User: The target is a nuclear transport factor 2 family protein from Nocardiaceae.

Target sequence: MKSKRLSSEDMPGLEVRIRDIENRQRIVDLRSGFHHHLNSQDWHELAGLFSVSGVLDYGDFGFAQGRGEIYEYYSALIGKIVEFMPGASHAVLKNVPTAHKIELSADGSSAIGSCYFQEMVRFDDNNFVHLSMGRFFDKYVLVGDQWVFDSIELEHYWVVPKNEGWTADW

Starting minibinder: RRRRLVVRRNDDGNPVGAAFRPRDDDDSAEDALEEVLKAREANGAKNESRRSFIAFLLFFLLLMLNARRRRRRRR

Predicted structure:
Amino acid sequence: MKSKRLSSEDMPGLEVRIRDIENRQRIVDLRSGFHHHLNSQDWHELAGLFSVSGVLDYGDFGFAQGRGEIYEYYSALIGKIVEFMPGASHAVLKNVPTAHKIELSADGSSAIGSCYFQEMVRFDDNNFVHLSMGRFFDKYVLVGDQWVFDSIELEHYWVVPKNEGWTADW
Amino acid sequence: RRRRLVVRRNDDGNPVGAAFRPRDDDDSAEDALEEVLKAREANGAKNESRRSFIAFLLFFLLLMLNARRRRRRRR
């Protein structure tokens, strides 16, 4: 008859499950923090969410490697589009994520994920809102005791004037 | 991930949206730019909302064309 020696056999299994739950929660917080900083236009804090060699690879919409270039990417992009838009003095941007999926590595030191987003942008206080949708594809790494982005890729589906709606089949 | 910009038009020929589709053709961004420039000329100053959207599209089209030019020179 086998006596209960659950501490040794149960502890490694429980520790891994607890670690995975905690890691998933921290990755959710990391992704949510990205949108918070993006929506607040806090580029220093946004860049700090990446590893020191982290990559922002938005394909045709840009590329940056390292926190300094990521800071410059967002600060320059917002400045340039405001200058380009007729009569604009500032941009108001809200990017909201949904359907965040996370796949942890077996050893708990890295992960991949994806989410959908909706984004509204307007300029100044006018009512000309531009609505877009797309996806982010993330790689996460655990550095010390902090989860950070190792890379983010963008898939941008469409953009419409909000008052015109969306009519594409995809 | 490469995408081409596809401009949607209503029955009057005005742009009412844009989509970024999987790449079928290396020249699609230039075609989209030409379409948007024609729409800007036709709209003039008549509709502020449409003017704003056209400018928004032009900005991203110029970003895409610049990125493609950099990749060509690198290759």

All structures and binding changes here come from a computational model judging predicted interfaces, not from measurements. What does F59N/F60I/A67M do to the binder?

Model: It is predicted to weaken binding, so the start remains the working design. Originally, binder F59 lies against target L77, K80, I81 and F84, while F60 meets target F61 and A67 meets target D60. The variant cannot be placed reliably, so lost aromatic packing is only a plausible cause.

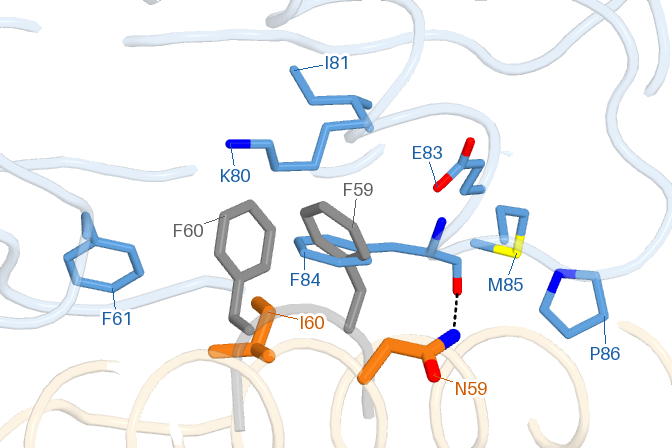
F59N/F60I near target F61, I81 and F84, with old side chains gray, new ones orange and target residues blue. Dashes in these pictures mark polar contacts in a single prediction; the text counts only contacts that most of the models share.

User: What about R3T/S49Q?

Model: This pair is predicted to stabilize the complex and becomes the working design. On the binder's first strand, T3 trades a salt bridge with target E155 for a backbone hydrogen bond to target D60. On its second helix, the longer Q49 still touches target F128 and adds a hydrogen bond to N163. Binder R68 also gains a salt bridge with target D60. Either substitution could be responsible.

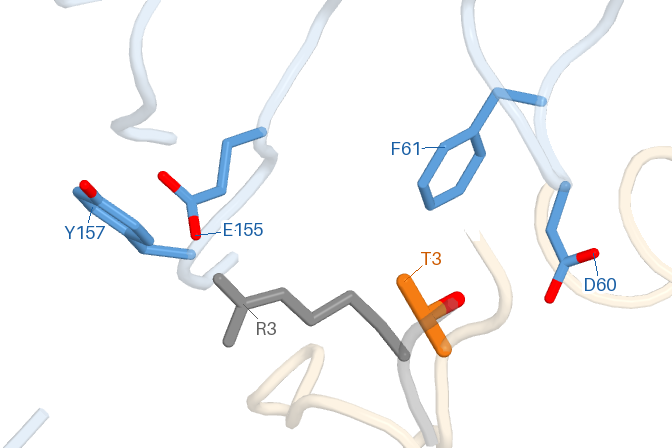
R3T beside target D60, F61 and E155.

User: And A19R/L63F?

Model: Predicted binding is about the same, so neither is kept. Binder F63 reaches beyond target F61 to Y73 and L77, and position 19 still touches target W170. Contacts lost by binder R21 and A67 may offset the gain.

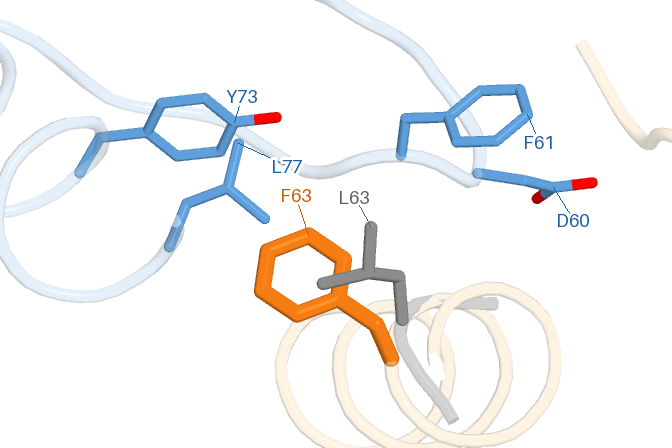
L63F among target F61, Y73 and L77.

User: How does E48D/L57S/R70K fare?

Model: It is far less likely to bind, by the model, and is dropped. Beforehand, binder E48 rests on target F128, L57 grazes target V159, and R70 has no steady partner. No dependable structure emerges, and those sparse contacts do not explain so large a loss.

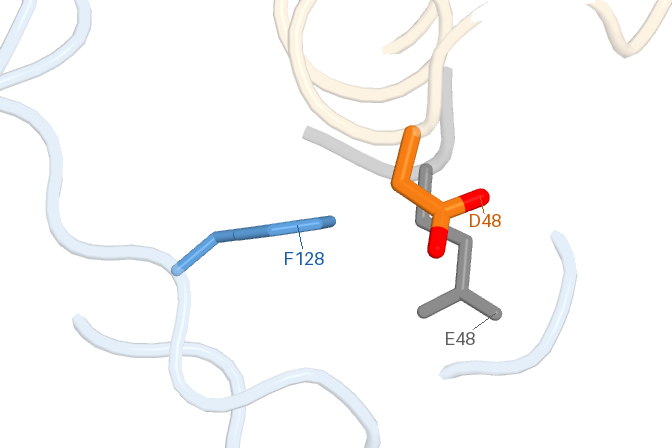
E48D next to target F128.

User: What happens with Q49E/F56H?

Model: Predicted binding barely moves, and the working design stands. Binder E49 preserves glutamine's contacts. H56 gives up target V121, F123 and V159 but hydrogen-bonds to H130, perhaps compensating for the lost hydrophobic packing.

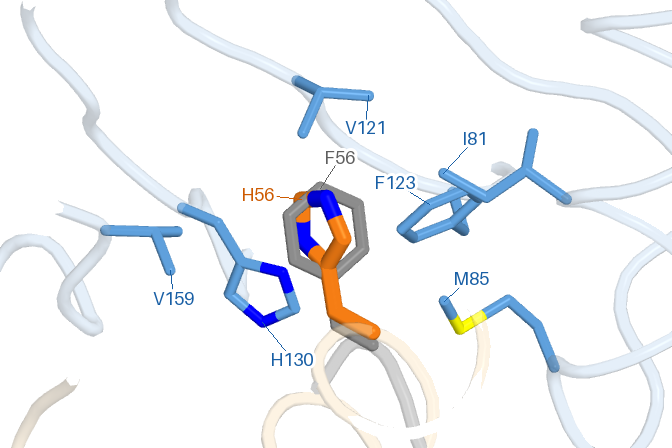
F56H among target I81, M85 and H130.

User: What does A19M/F53L do?

Model: It is predicted to destabilize the complex and is set aside. Binder F53 spans target H130, V159, V160 and P161, whereas leucine reaches only P161. That loss may outweigh binder M19's added contact with target W166.

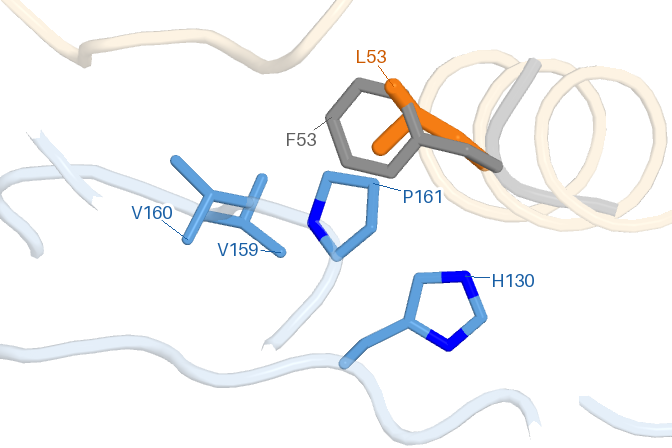
F53L facing target H130, V159, V160 and P161.

User: And R8N/A19R?

Model: The model finds binding about equally likely, so nothing carries forward. The shorter binder N8 loses a hydrogen bond to target T167, while R19 stays against target W170. That bond appears dispensable.

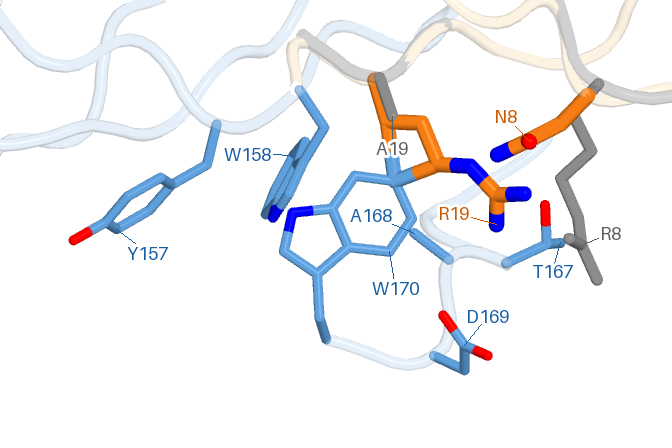
R8N/A19R near target T167, A168 and W170.

User: How about S52D/L63F?

Model: This variant is predicted to strengthen binding, and both substitutions are kept. Like serine, binder D52 touches target F128 and hydrogen-bonds to H130. Binder F63 again extends to target Y73 and L77, a hydrophobic surface suited to its ring. Since L63F gives no net gain alongside A19R, aspartate or the combination may matter.

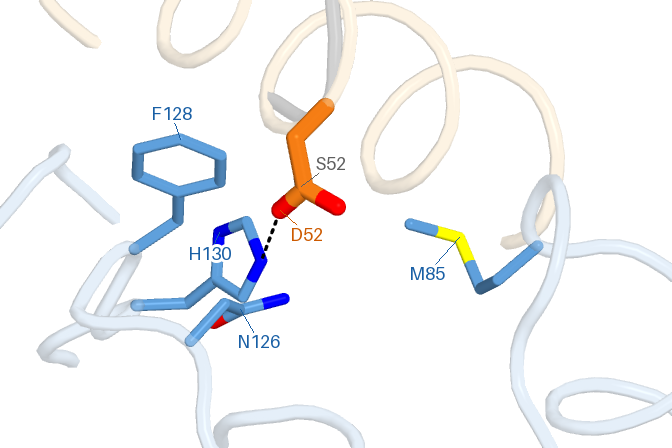
S52D beside target F128 and H130.

User: What comes of D52N/R68Q?

Model: Modelled stability is essentially unchanged, so D52 and R68 stay. Binder N52 retains the hydrogen bond to target H130, and Q68 replaces the salt bridge to target D60 with a hydrogen bond. Neutral polar groups seem adequate here.

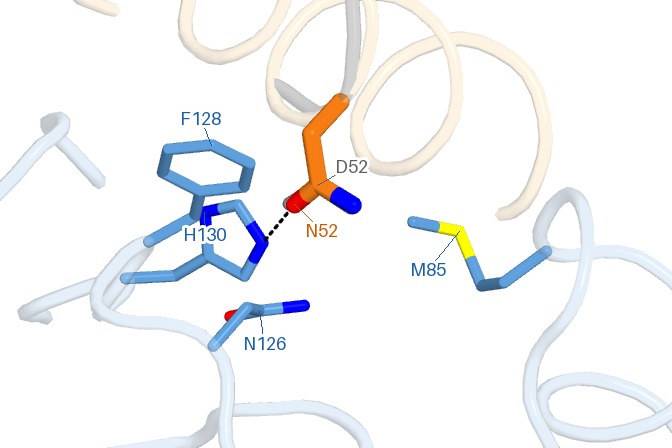
D52N beside target F128 and H130.

User: And D52A/F56W?

Model: Binding is predicted to weaken, and the pair is discarded. Binder A52 has no side-chain group to hydrogen-bond with target H130, and the bulkier W56 loses target M85 and V159. Either could account for the decline.

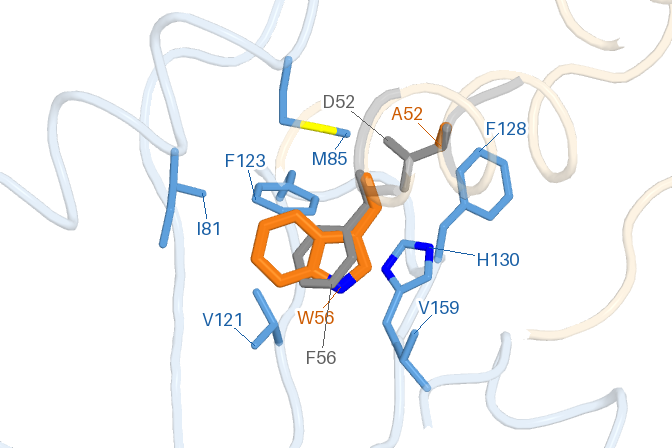
D52A/F56W among target M85, F128, H130 and V159.

User: What about R8L/Q49M?

Model: It is predicted to destabilize the complex greatly and is not kept. In the working design, binder R8 and Q49 hydrogen-bond to target T167 and N163, respectively. Nonpolar replacements presumably forfeit both bonds, though the model offers no trustworthy arrangement to confirm this.

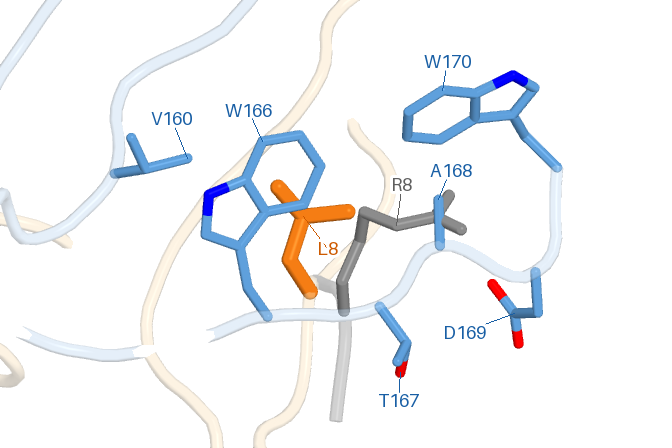
R8L near target T167, A168 and W170.

User: How does A19R/E48P/F60L/N66D do?

Model: It is more likely to bind, by the model, and all four join the working design. Binder R19 and P48 maintain contact with target W170 and F128, respectively, and position 66 still lacks a steady partner. L60 only brushes target V159, where phenylalanine meets F61, L77 and I81. These contacts leave the gain unexplained.

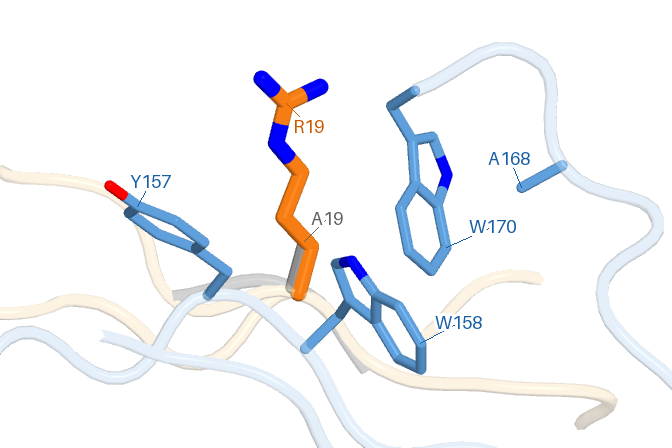
A19R near target W158 and W170.

User: And G17E/R50F?

Model: Predicted binding holds level, so neither is adopted. Binder E17 gains packing against target V160, W166 and T167, plus hydrogen bonds to T167 and A168. Binder F50 still touches target E164 but cannot form arginine's salt bridge, so the effects may cancel.

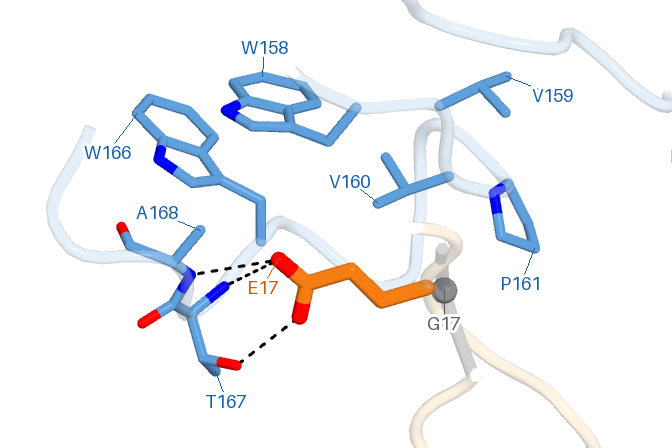
G17E beside target V160, W166, T167 and A168.

User: What does A18Y/F59L/A67V/R74K do?

Model: It is predicted to weaken binding sharply, leaving the working design in place. Before the change, binder A18 pairs its backbone with target V159, F59 covers the target helix from L77 to F84, A67 skims target D60, and R74 meets target F63. Crowding at 18 or reduced packing at 59 could contribute, but the variant's placement is too uncertain to tell.

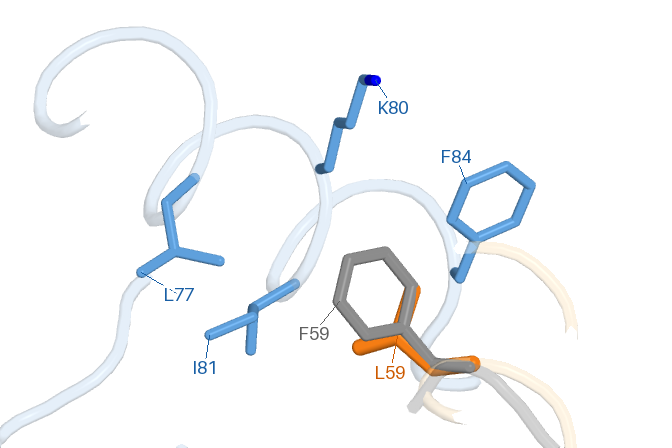
F59L against target L77, K80, I81 and F84.

User: What about A55I/F56Y/R70Y?

Model: The model rates it less likely to bind, so it is dropped. Binder I55 adds target F84 and P86, Y56 retains phenylalanine's partners, and Y70 removes a positive charge near target K80. The contacts do not explain the loss, though tyrosine's hydroxyl might fit poorly at 56.

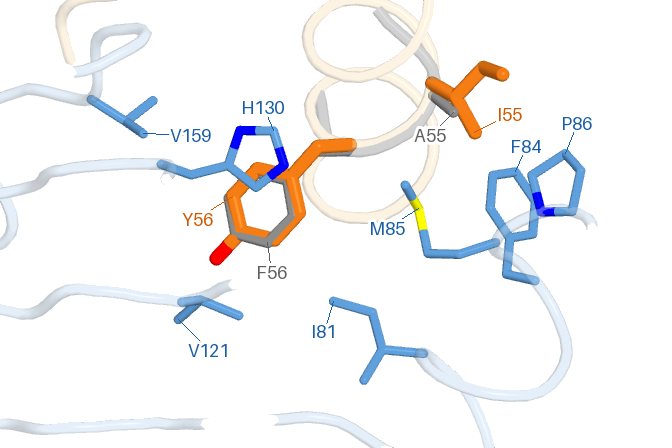
A55I/F56Y among target F84, M85, P86 and H130.

User: And R8I/A18I/R19Y/F20M?

Model: This variant is predicted to destabilize the complex severely and is set aside. The binder's second strand retains its backbone hydrogen bonds to target Y157 and V159, but M20 loses phenylalanine's packing against target Y157, W158 and V159. Binder P48 and D52 also leave target F128. Despite new contacts from I8 and Y19, removing the ring may unsettle the interface, although no substitution is isolated.

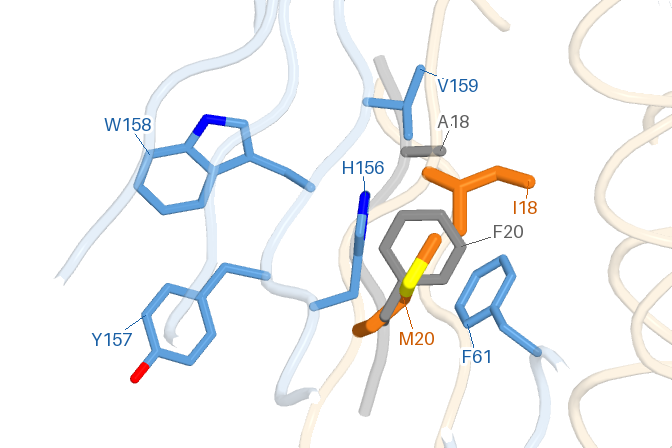
A18I/F20M along target H156, Y157, W158 and V159.

User: How does R8I/F53I fare?

Model: It is predicted to strengthen binding and becomes the working design. Both positions actually lose partners: I8 retains only target A168, and I53 retains target H130 and P161. The benefit may arise elsewhere, as binder R1 gains a backbone hydrogen bond with target D60, T3 shifts onto target F61, and V16 meets target E164.

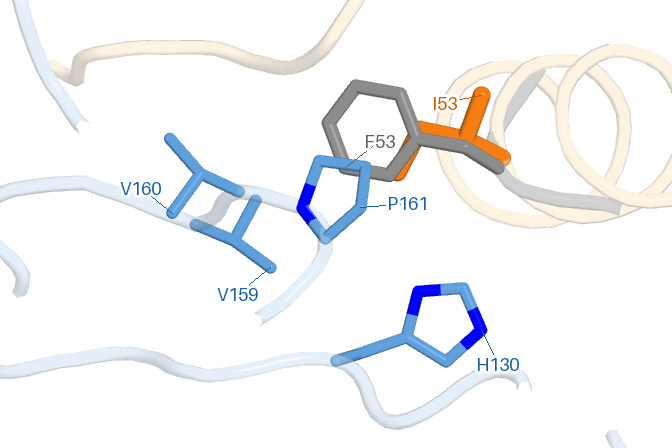
F53I facing target H130, V159, V160 and P161.

User: And I53F/F56L/L65I?

Model: The complex is predicted to be more stable, and all three are kept. Restored binder F53 regains target V159 and V160, while the smaller L56 touches just target M85 and H130. Position 65 has no steady target contact either way. Leucine might leave more room for the ring one helical turn away, but the individual effects are unresolved.

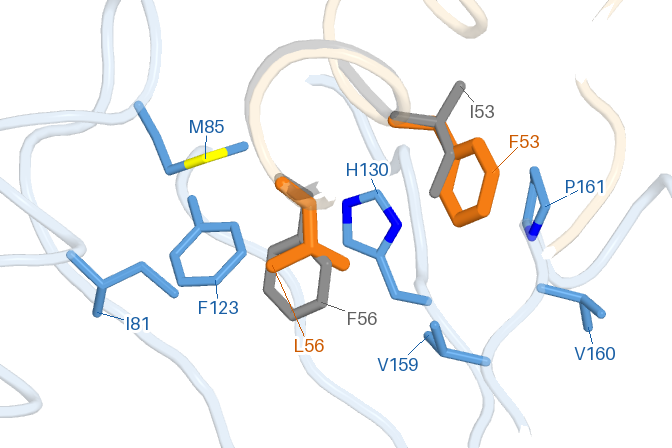
I53F/F56L among target M85, H130, V159 and V160.

User: Which design is best overall?

Model: The current working design, which is far more likely to bind than the start, by the model. It carries R3T/R8I/A19R/E48P/S49Q/S52D/F56L/F60L/L63F/L65I/N66D.

Final sequence: RRTRLVVIRNDDGNPVGARFRPRDDDDSAEDALEEVLKAREANGAKNPQRRDFIALLLFLLLFMIDARRRRRRRR

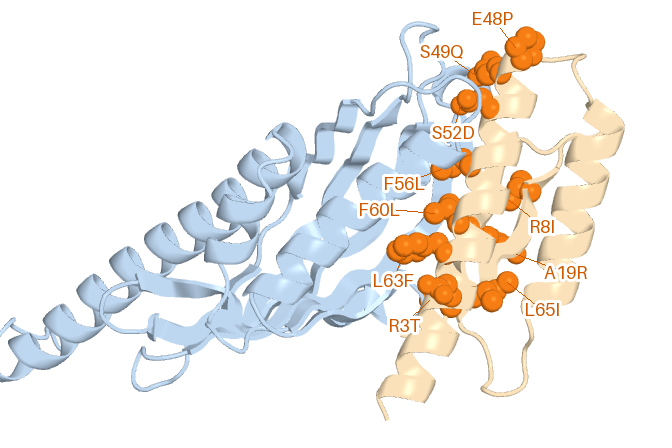
The whole final complex, with the target pale blue, the binder pale orange and side chains that differ from the start as orange spheres.

User: What does this target want from a binder?

Model: The predictions favor a paired strand beside a largely hydrophobic helix face. On the strand, binder A18 and F20 form backbone hydrogen bonds with target V159 and Y157, and the F20 ring covers target F61 and H156 through V159. On the helix, they favor phenylalanine at 59 against target L77, K80, I81 and F84, and at 63 against target F61, Y73 and L77. Binder position 53 suits a hydrophobic side chain reaching both target H130 and P161, while leucine suffices at 56 and 60.

Around this core, the model favors hydrogen-bonding side chains at binder 49 and 52, for target N163 and H130, and polar partners for target D60, such as binder T3 and R68.

The predictions argue against replacing binder F20 or F59, enlarging 56 to tryptophan or tyrosine, or making 49 or 52 nonpolar. Each warning remains an inference, because every variant changes several residues together.